Scientist: The target is a DUF1499 domain-containing protein from a Caldilineaceae bacterium: MNSLAPCPDSPNCVSSQANPKDETHYMPPMAFEGSTADAKAKLLRIVNELPRTTVVEDRADYLHVEFRSLIFRFVDDVEFSIDEANHVVHFRSAARSGYSDLGVNRKRMQTIHEKFTGGMPNLV

The starting design is a 66-residue minibinder: DMSFEEKLREEAKEWGDISESTFEEIKSKFLEKMPGLTDEEKIKFIVENRGEFLKILKEVIEKAKQ

Where do they meet?

Colleague: Mainly at a target loop carrying the hydrophobic Leu70, Ile71 and Phe72, flanked by Ser69, Arg73 and Phe74. Arg52 and a second loop, Ser97 to Gly103, lie nearby. The binder's first and third helices supply most of the contacts. Every structure and outcome here is computed, and none is measured.

Scientist: The binder's Phe30 rests against the target's Phe72, while Gly51 makes no lasting contact. Say we introduce Phe30Met and Gly51Glu. Predicted gain, loss, or no real change?

Colleague: A predicted gain, so this mutant becomes the working design. Met30 only grazes Phe72, but Glu51, on the third helix, lies against the target's Tyr99 and hydrogen-bonds to its backbone. Reaching that second loop may help, though neither mutation is tested alone.

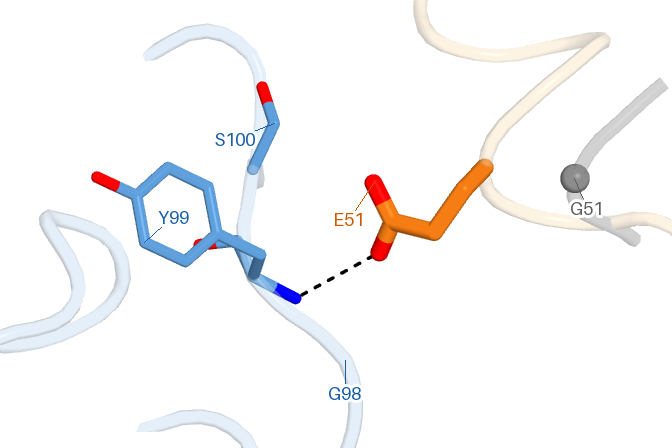
Gly51Glu near the target's Gly98, Tyr99 and Ser100, with the old side chain gray, the new one orange and target residues blue. The close-ups each come from a single predicted structure, whose polar contacts are dashed; the text goes by what most predictions agree on, which may be fewer bonds.

Scientist: Lys58, further along that helix, just brushes the target's Leu102. Can Lys58Gln be regarded as beneficial in the model?

Colleague: No, it is predicted to be inconsequential, and we keep lysine. Gln58 hydrogen-bonds to the target's Ser100 and packs against Leu102, but contacts with Leu70 and Phe72 slip elsewhere, perhaps offsetting that.

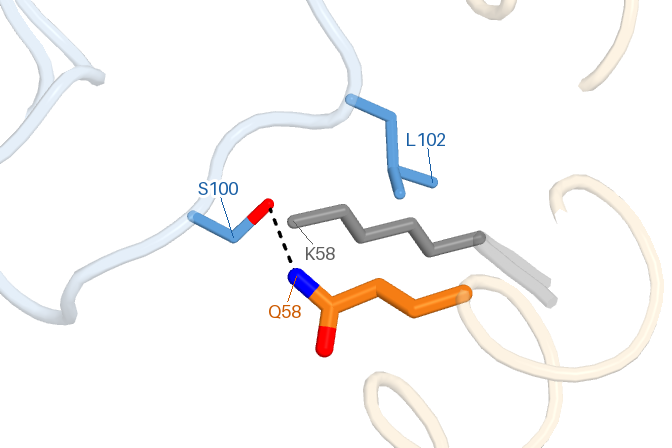
Lys58Gln beside the target's Ser100 and Leu102.

Scientist: The binder's Leu54 sits against the target's Phe72, Phe74 and Leu102. What happens to predicted binding if we go with Leu54Arg plus Lys58Gln?

Colleague: Nothing really; it's roughly unchanged, so the working design stands. Arg54 keeps Phe74 and hydrogen-bonds to the Ser100 backbone, while Gln58 also bonds to Ser100. Arginine gives up Phe72 and Leu102, and the binder's Glu10 loses its salt bridge to Arg52, so it may be an even trade.

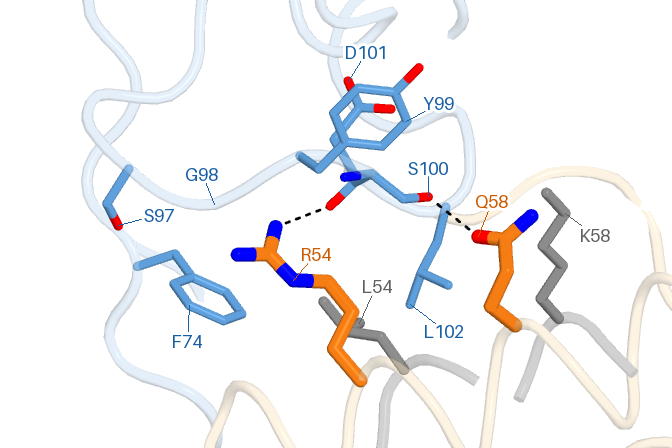
Leu54Arg and Lys58Gln with the target's Phe74 and Ser97 to Leu102.

Scientist: Lys55, also on the third helix, has no steady partner on the target. True or false: Lys55Glu changes predicted binding very little.

Colleague: True, and it isn't adopted. Glu55 finds no partner either, which probably explains why reversing the charge matters so little here.

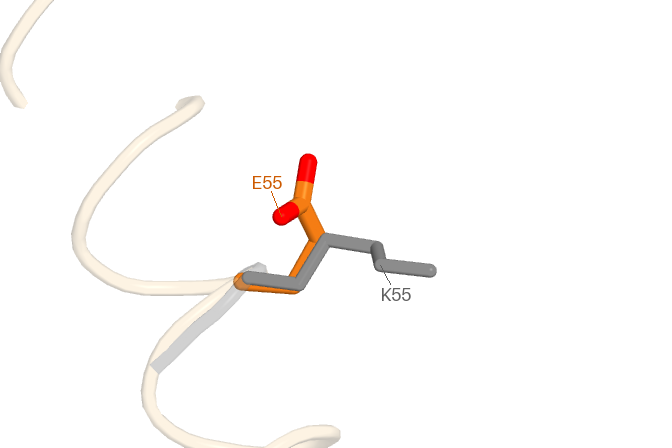
Lys55Glu, with no target residue close enough to draw.

Scientist: Glu11, on the first helix, touches the target's Ser69 and Ile71 and hydrogen-bonds to the backbone of Leu70, Ile71 and Phe72. Say we engineer in Glu11Leu. Does the model give a gain, a loss, or neither?

Colleague: A large predicted loss, so Glu11 stays. The mutant cannot be placed on the target with confidence. A carboxylate can accept hydrogen bonds from several backbone NH groups at once, and leucine accepts none, so an anchor is probably gone.

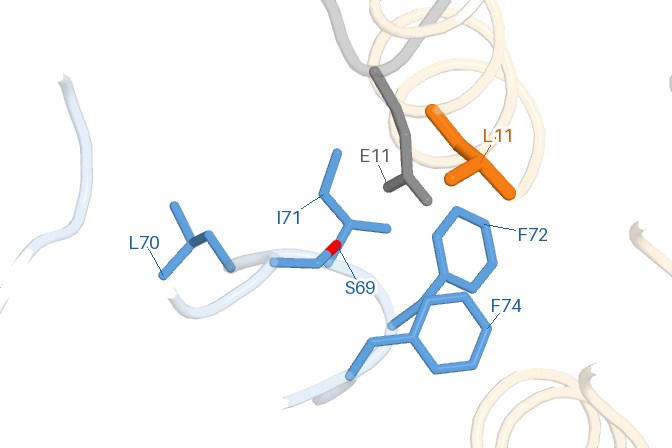
Glu11Leu with the target's Ser69 to Phe72 and Phe74.

Scientist: Gly16, in a binder loop, lightly touches the target's Lys107. Is Gly16Lys expected to benefit engagement?

Colleague: No, it makes little predicted difference, and glycine remains. Lys16 only skims the target's Leu102, Gly103 and Lys107, apparently adding no firm interaction, while hydrogen bonds elsewhere come and go.

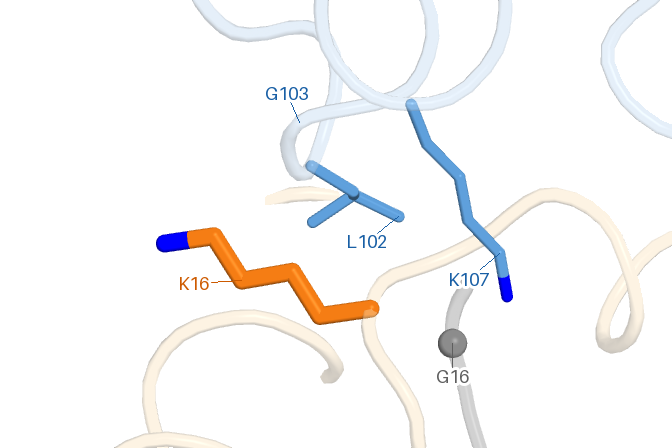
Gly16Lys near the target's Leu102, Gly103 and Lys107.

Scientist: We still have Leu54 on the target's two phenylalanines and Leu102, Lys55 free, and Lys58 brushing Leu102. What does the model make of Leu54Arg, Lys55Glu and Lys58Gln together?

Colleague: Predicted binding improves, and all three enter the working design. Arg54 packs on Phe74 and hydrogen-bonds to the backbone of both Ser97 and Ser100. Gln58 rests on Ser100, and the binder's Gly16 forms a backbone-to-backbone bond with Leu102. Glu55 has no steady target contact, yet the other two brought no gain without it. Replacing a neighboring positive charge with a negative one may help position the arginine.

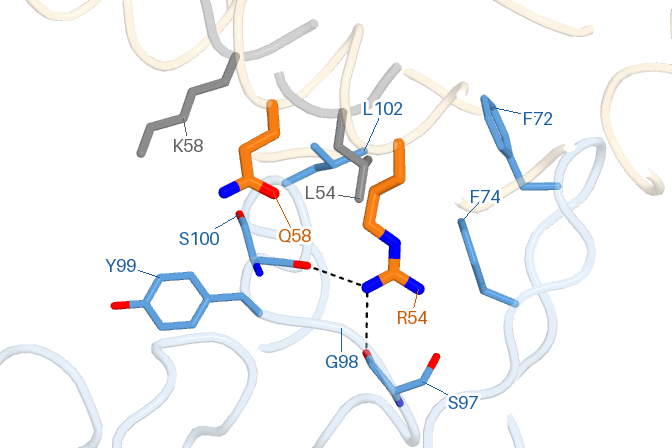
Leu54Arg and Lys58Gln with the target's Phe72, Phe74 and Ser97 to Ser100, plus Leu102.

Scientist: Glu11 now hydrogen-bonds to the target's Ser69 as well as the three backbone sites. True or false: Glu11Asn changes predicted binding very little.

Colleague: False; predicted binding deteriorates sharply, with no reliable docking arrangement, so we keep glutamate. Asparagine is polar but shorter and uncharged. Together with the leucine result, that suggests the loop needs glutamate's reach, its charge, or both.

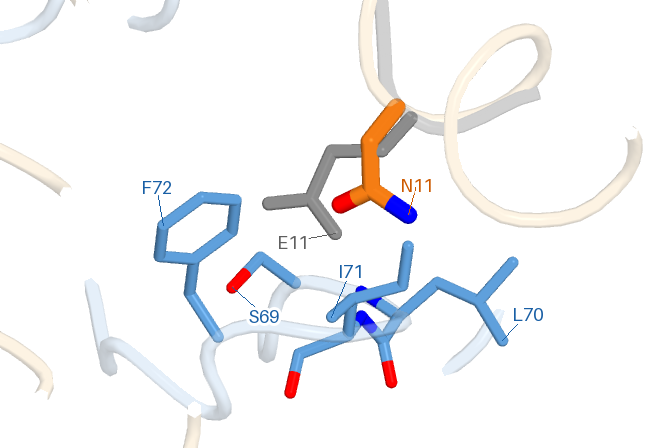
Glu11Asn beside the target's Ser69, Leu70, Ile71 and Phe72.

Scientist: Phe23, on the binder's second helix, makes no lasting target contact. Say we put in Phe23Tyr. Predicted gain, loss, or no real change?

Colleague: A predicted gain, and Tyr23 is carried forward. It has no steady target contact either, so the interface doesn't explain this. The added hydroxyl might act through the binder's own fold.

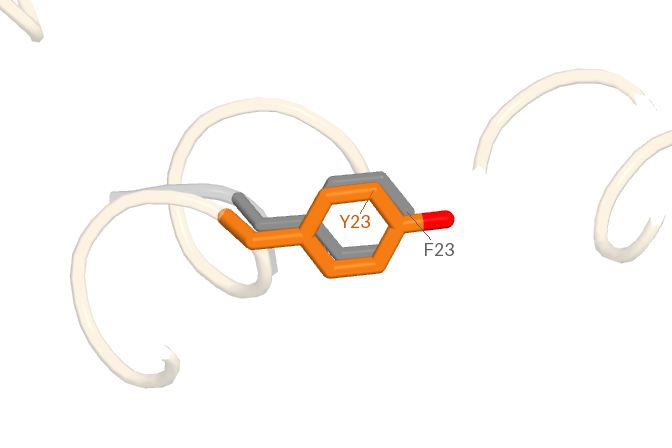
Phe23Tyr, with no target residue close enough to draw.

Scientist: Glu32, on the same helix, also lacks a target partner. Does Glu32Lys count as beneficial in the predictions?

Colleague: No, it comes out as inconsequential and is left behind. Lys32 stays clear of the target too, so its charge presumably has little to act on.

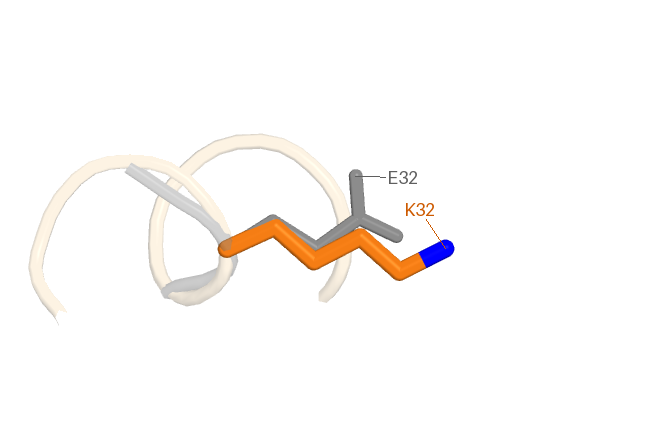
Glu32Lys, with no target residue close enough to draw.

Scientist: The binder's Glu10 grazes Leu70. Arg50 packs on Phe72 and Phe74 and hydrogen-bonds to the backbone of Phe72 and Arg73. Arg54 holds Phe74 and the second loop. What happens in the model with Glu10Gln, Arg50His and Arg54Tyr?

Colleague: Predicted binding gets much weaker, and none is kept. Gln10 packs on Leu70, but the shorter His50 loses all steady contact. Tyr54 keeps Phe74 and bonds to the backbone of Ser100 and Asp101, while both it and Gln58 lose Leu102. Losing Arg50's bonds is a plausible cause, but the three effects can't be separated.

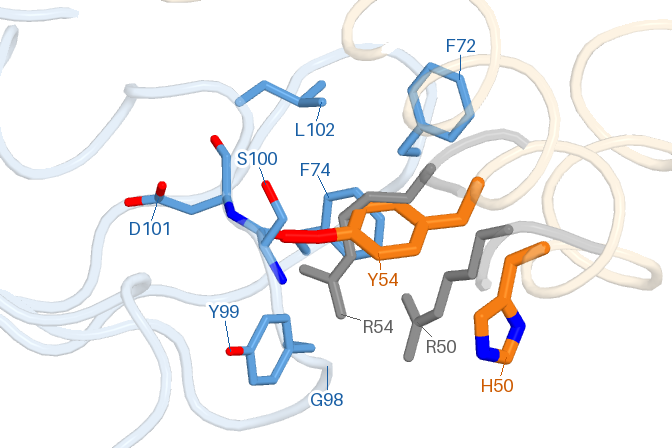
Arg54Tyr and Arg50His with the target's Phe72, Phe74 and Gly98 to Leu102.

Scientist: Arg54 bonds to the target's Ser97 and Ser100 backbone, and the binder's Ile61 packs against Leu102. True or false: Arg54Leu with Ile61Leu changes predicted binding very little.

Colleague: False; predicted binding deteriorates greatly, so both are dropped. Leu54 packs on Phe72, Phe74 and Leu102 but cannot make those hydrogen bonds. Leu61 loses its hold on Leu102, as does the Gly16 backbone. The grip on the second loop seems to loosen, and either mutation could contribute.

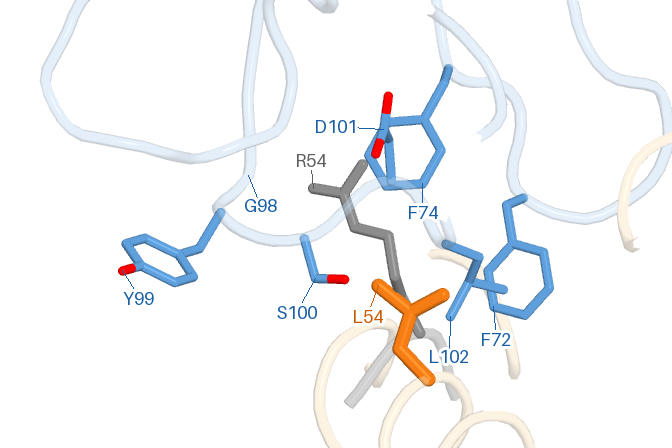
Arg54Leu with the target's Phe72, Phe74 and Gly98 to Leu102.

Scientist: Besides those backbone bonds, Arg54 packs on the target's Phe74, Ser100 and Leu102. Say we make Arg54His alone. Predicted gain, loss, or neither?

Colleague: A predicted loss, so arginine stays. His54 lies against Phe72 and Phe74 but makes neither backbone bond, and Gln58 lets go of Leu102. Histidine can donate hydrogen bonds, but is probably too short to reach here.

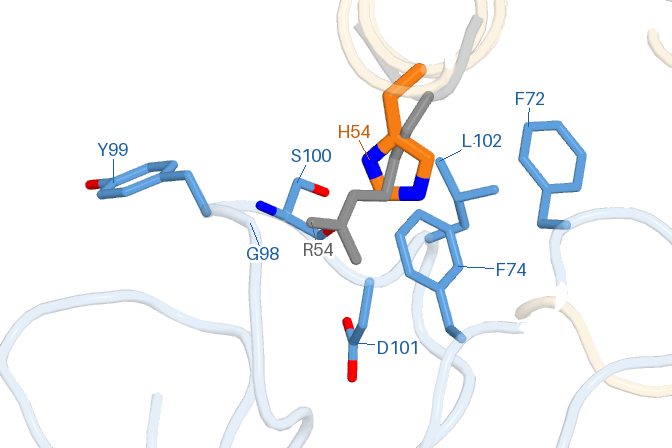
Arg54His with the target's Phe72, Phe74 and Gly98 to Leu102.

Scientist: The binder's Met30 now rests on the target's Phe72. Can Met30Leu be regarded as beneficial for predicted engagement?

Colleague: Yes, it is predicted to be beneficial, and joins the working design. Leu30 hardly touches Phe72, and the binder's Phe53 loses that contact too, so the contacts don't explain the gain. A less flexible side chain might steady the binder's core.

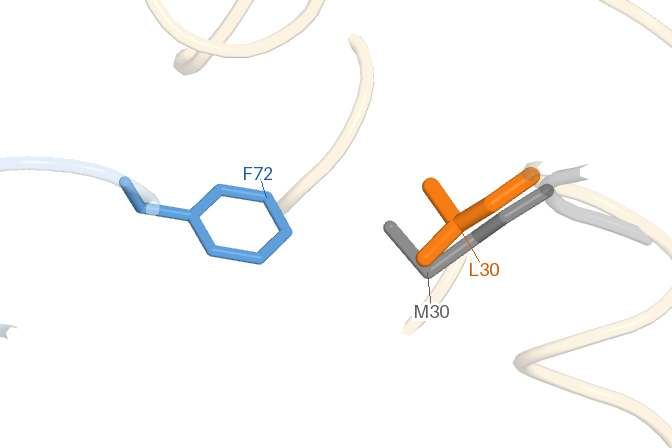
Met30Leu beside the target's Phe72.

Scientist: Glu11 grips the target's Ser69 to Phe72, Glu51 now hydrogen-bonds to Ser97, and Arg54 spans Phe74 and the second loop. What happens to predicted binding with Glu11Arg, Glu51Gln and Arg54Trp?

Colleague: It gets far weaker in the model, which finds no trustworthy placement, so none is adopted. Arginine at 11 offers hydrogen-bond donors where acceptors seem needed, and tryptophan lacks Arg54's flexible, charged tip. Both fit earlier losses, but no single mutation can be blamed.

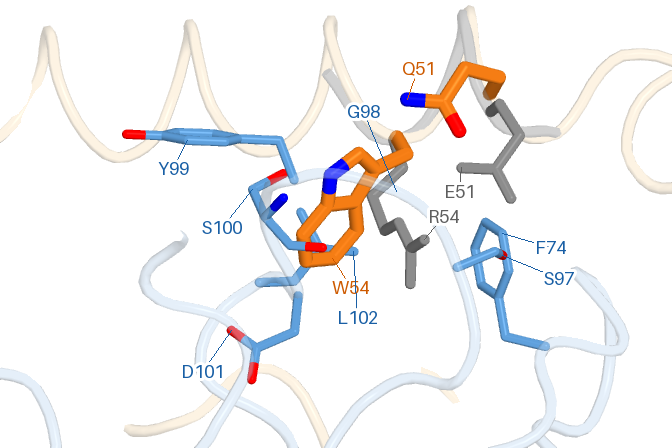
Arg54Trp and Glu51Gln with the target's Phe74 and Ser97 to Leu102.

Scientist: Arg54 currently packs on the target's Phe74, Ser100, Asp101 and Leu102, with its two backbone bonds intact. True or false: Arg54Leu alone changes predicted binding very little.

Colleague: False; predicted binding deteriorates steeply, and Arg54 remains. Leucine covers Phe72, Phe74 and Leu102 but forfeits both bonds, and Arg50 loses its bond to the Arg73 backbone. Leucine and arginine looked interchangeable earlier, so arginine's value probably depends on neighbors such as Glu55.

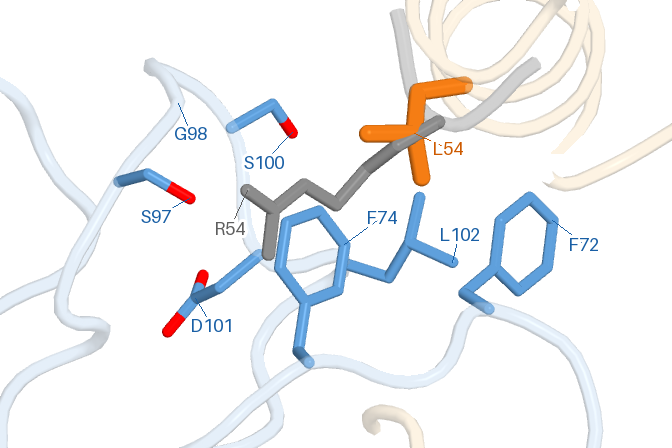
Arg54Leu with the target's Phe72, Phe74, Ser97, Gly98 and Ser100 to Leu102.

Scientist: Which design comes out best overall?

Colleague: The one carrying Phe23Tyr, Phe30Leu, Gly51Glu, Leu54Arg, Lys55Glu and Lys58Gln. It has a confidently modelled interface and is predicted to bind far better than the start: DMSFEEKLREEAKEWGDISESTYEEIKSKLLEKMPGLTDEEKIKFIVENREEFREILQEVIEKAKQ

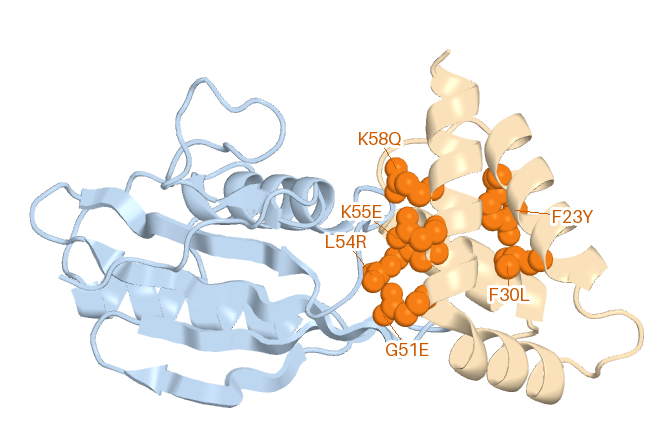
The final complex, target pale blue and binder pale orange, with side chains that differ from the start as orange spheres.

Scientist: So what does this target want from a binder?

Colleague: The predictions favor hydrophobic packing combined with hydrogen bonds to loop backbone. The binder's Phe4, Leu8, Ile43 and Ile46 cover the target's Ile71, while Trp15, Leu57 and Ile61 meet Leu102. Glu14 and Asp17 form salt bridges with Arg52 and Lys107.

The clearest preferences are glutamate at 11, anchoring the target's Ser69 to Phe72, and arginine at 54, linking Phe74 to the second loop. Around that arginine, Glu51, Glu55 and Gln58 all hydrogen-bond to the same loop in the final model. Arg50 looks worth keeping, though it is never changed alone, and Tyr23 and Leu30 seem to help indirectly.

The predictions argue against leucine or asparagine at 11 and, once those polar neighbors are in place, against leucine or histidine at 54. Hydrophobic contact there doesn't appear to replace the lost backbone bonds.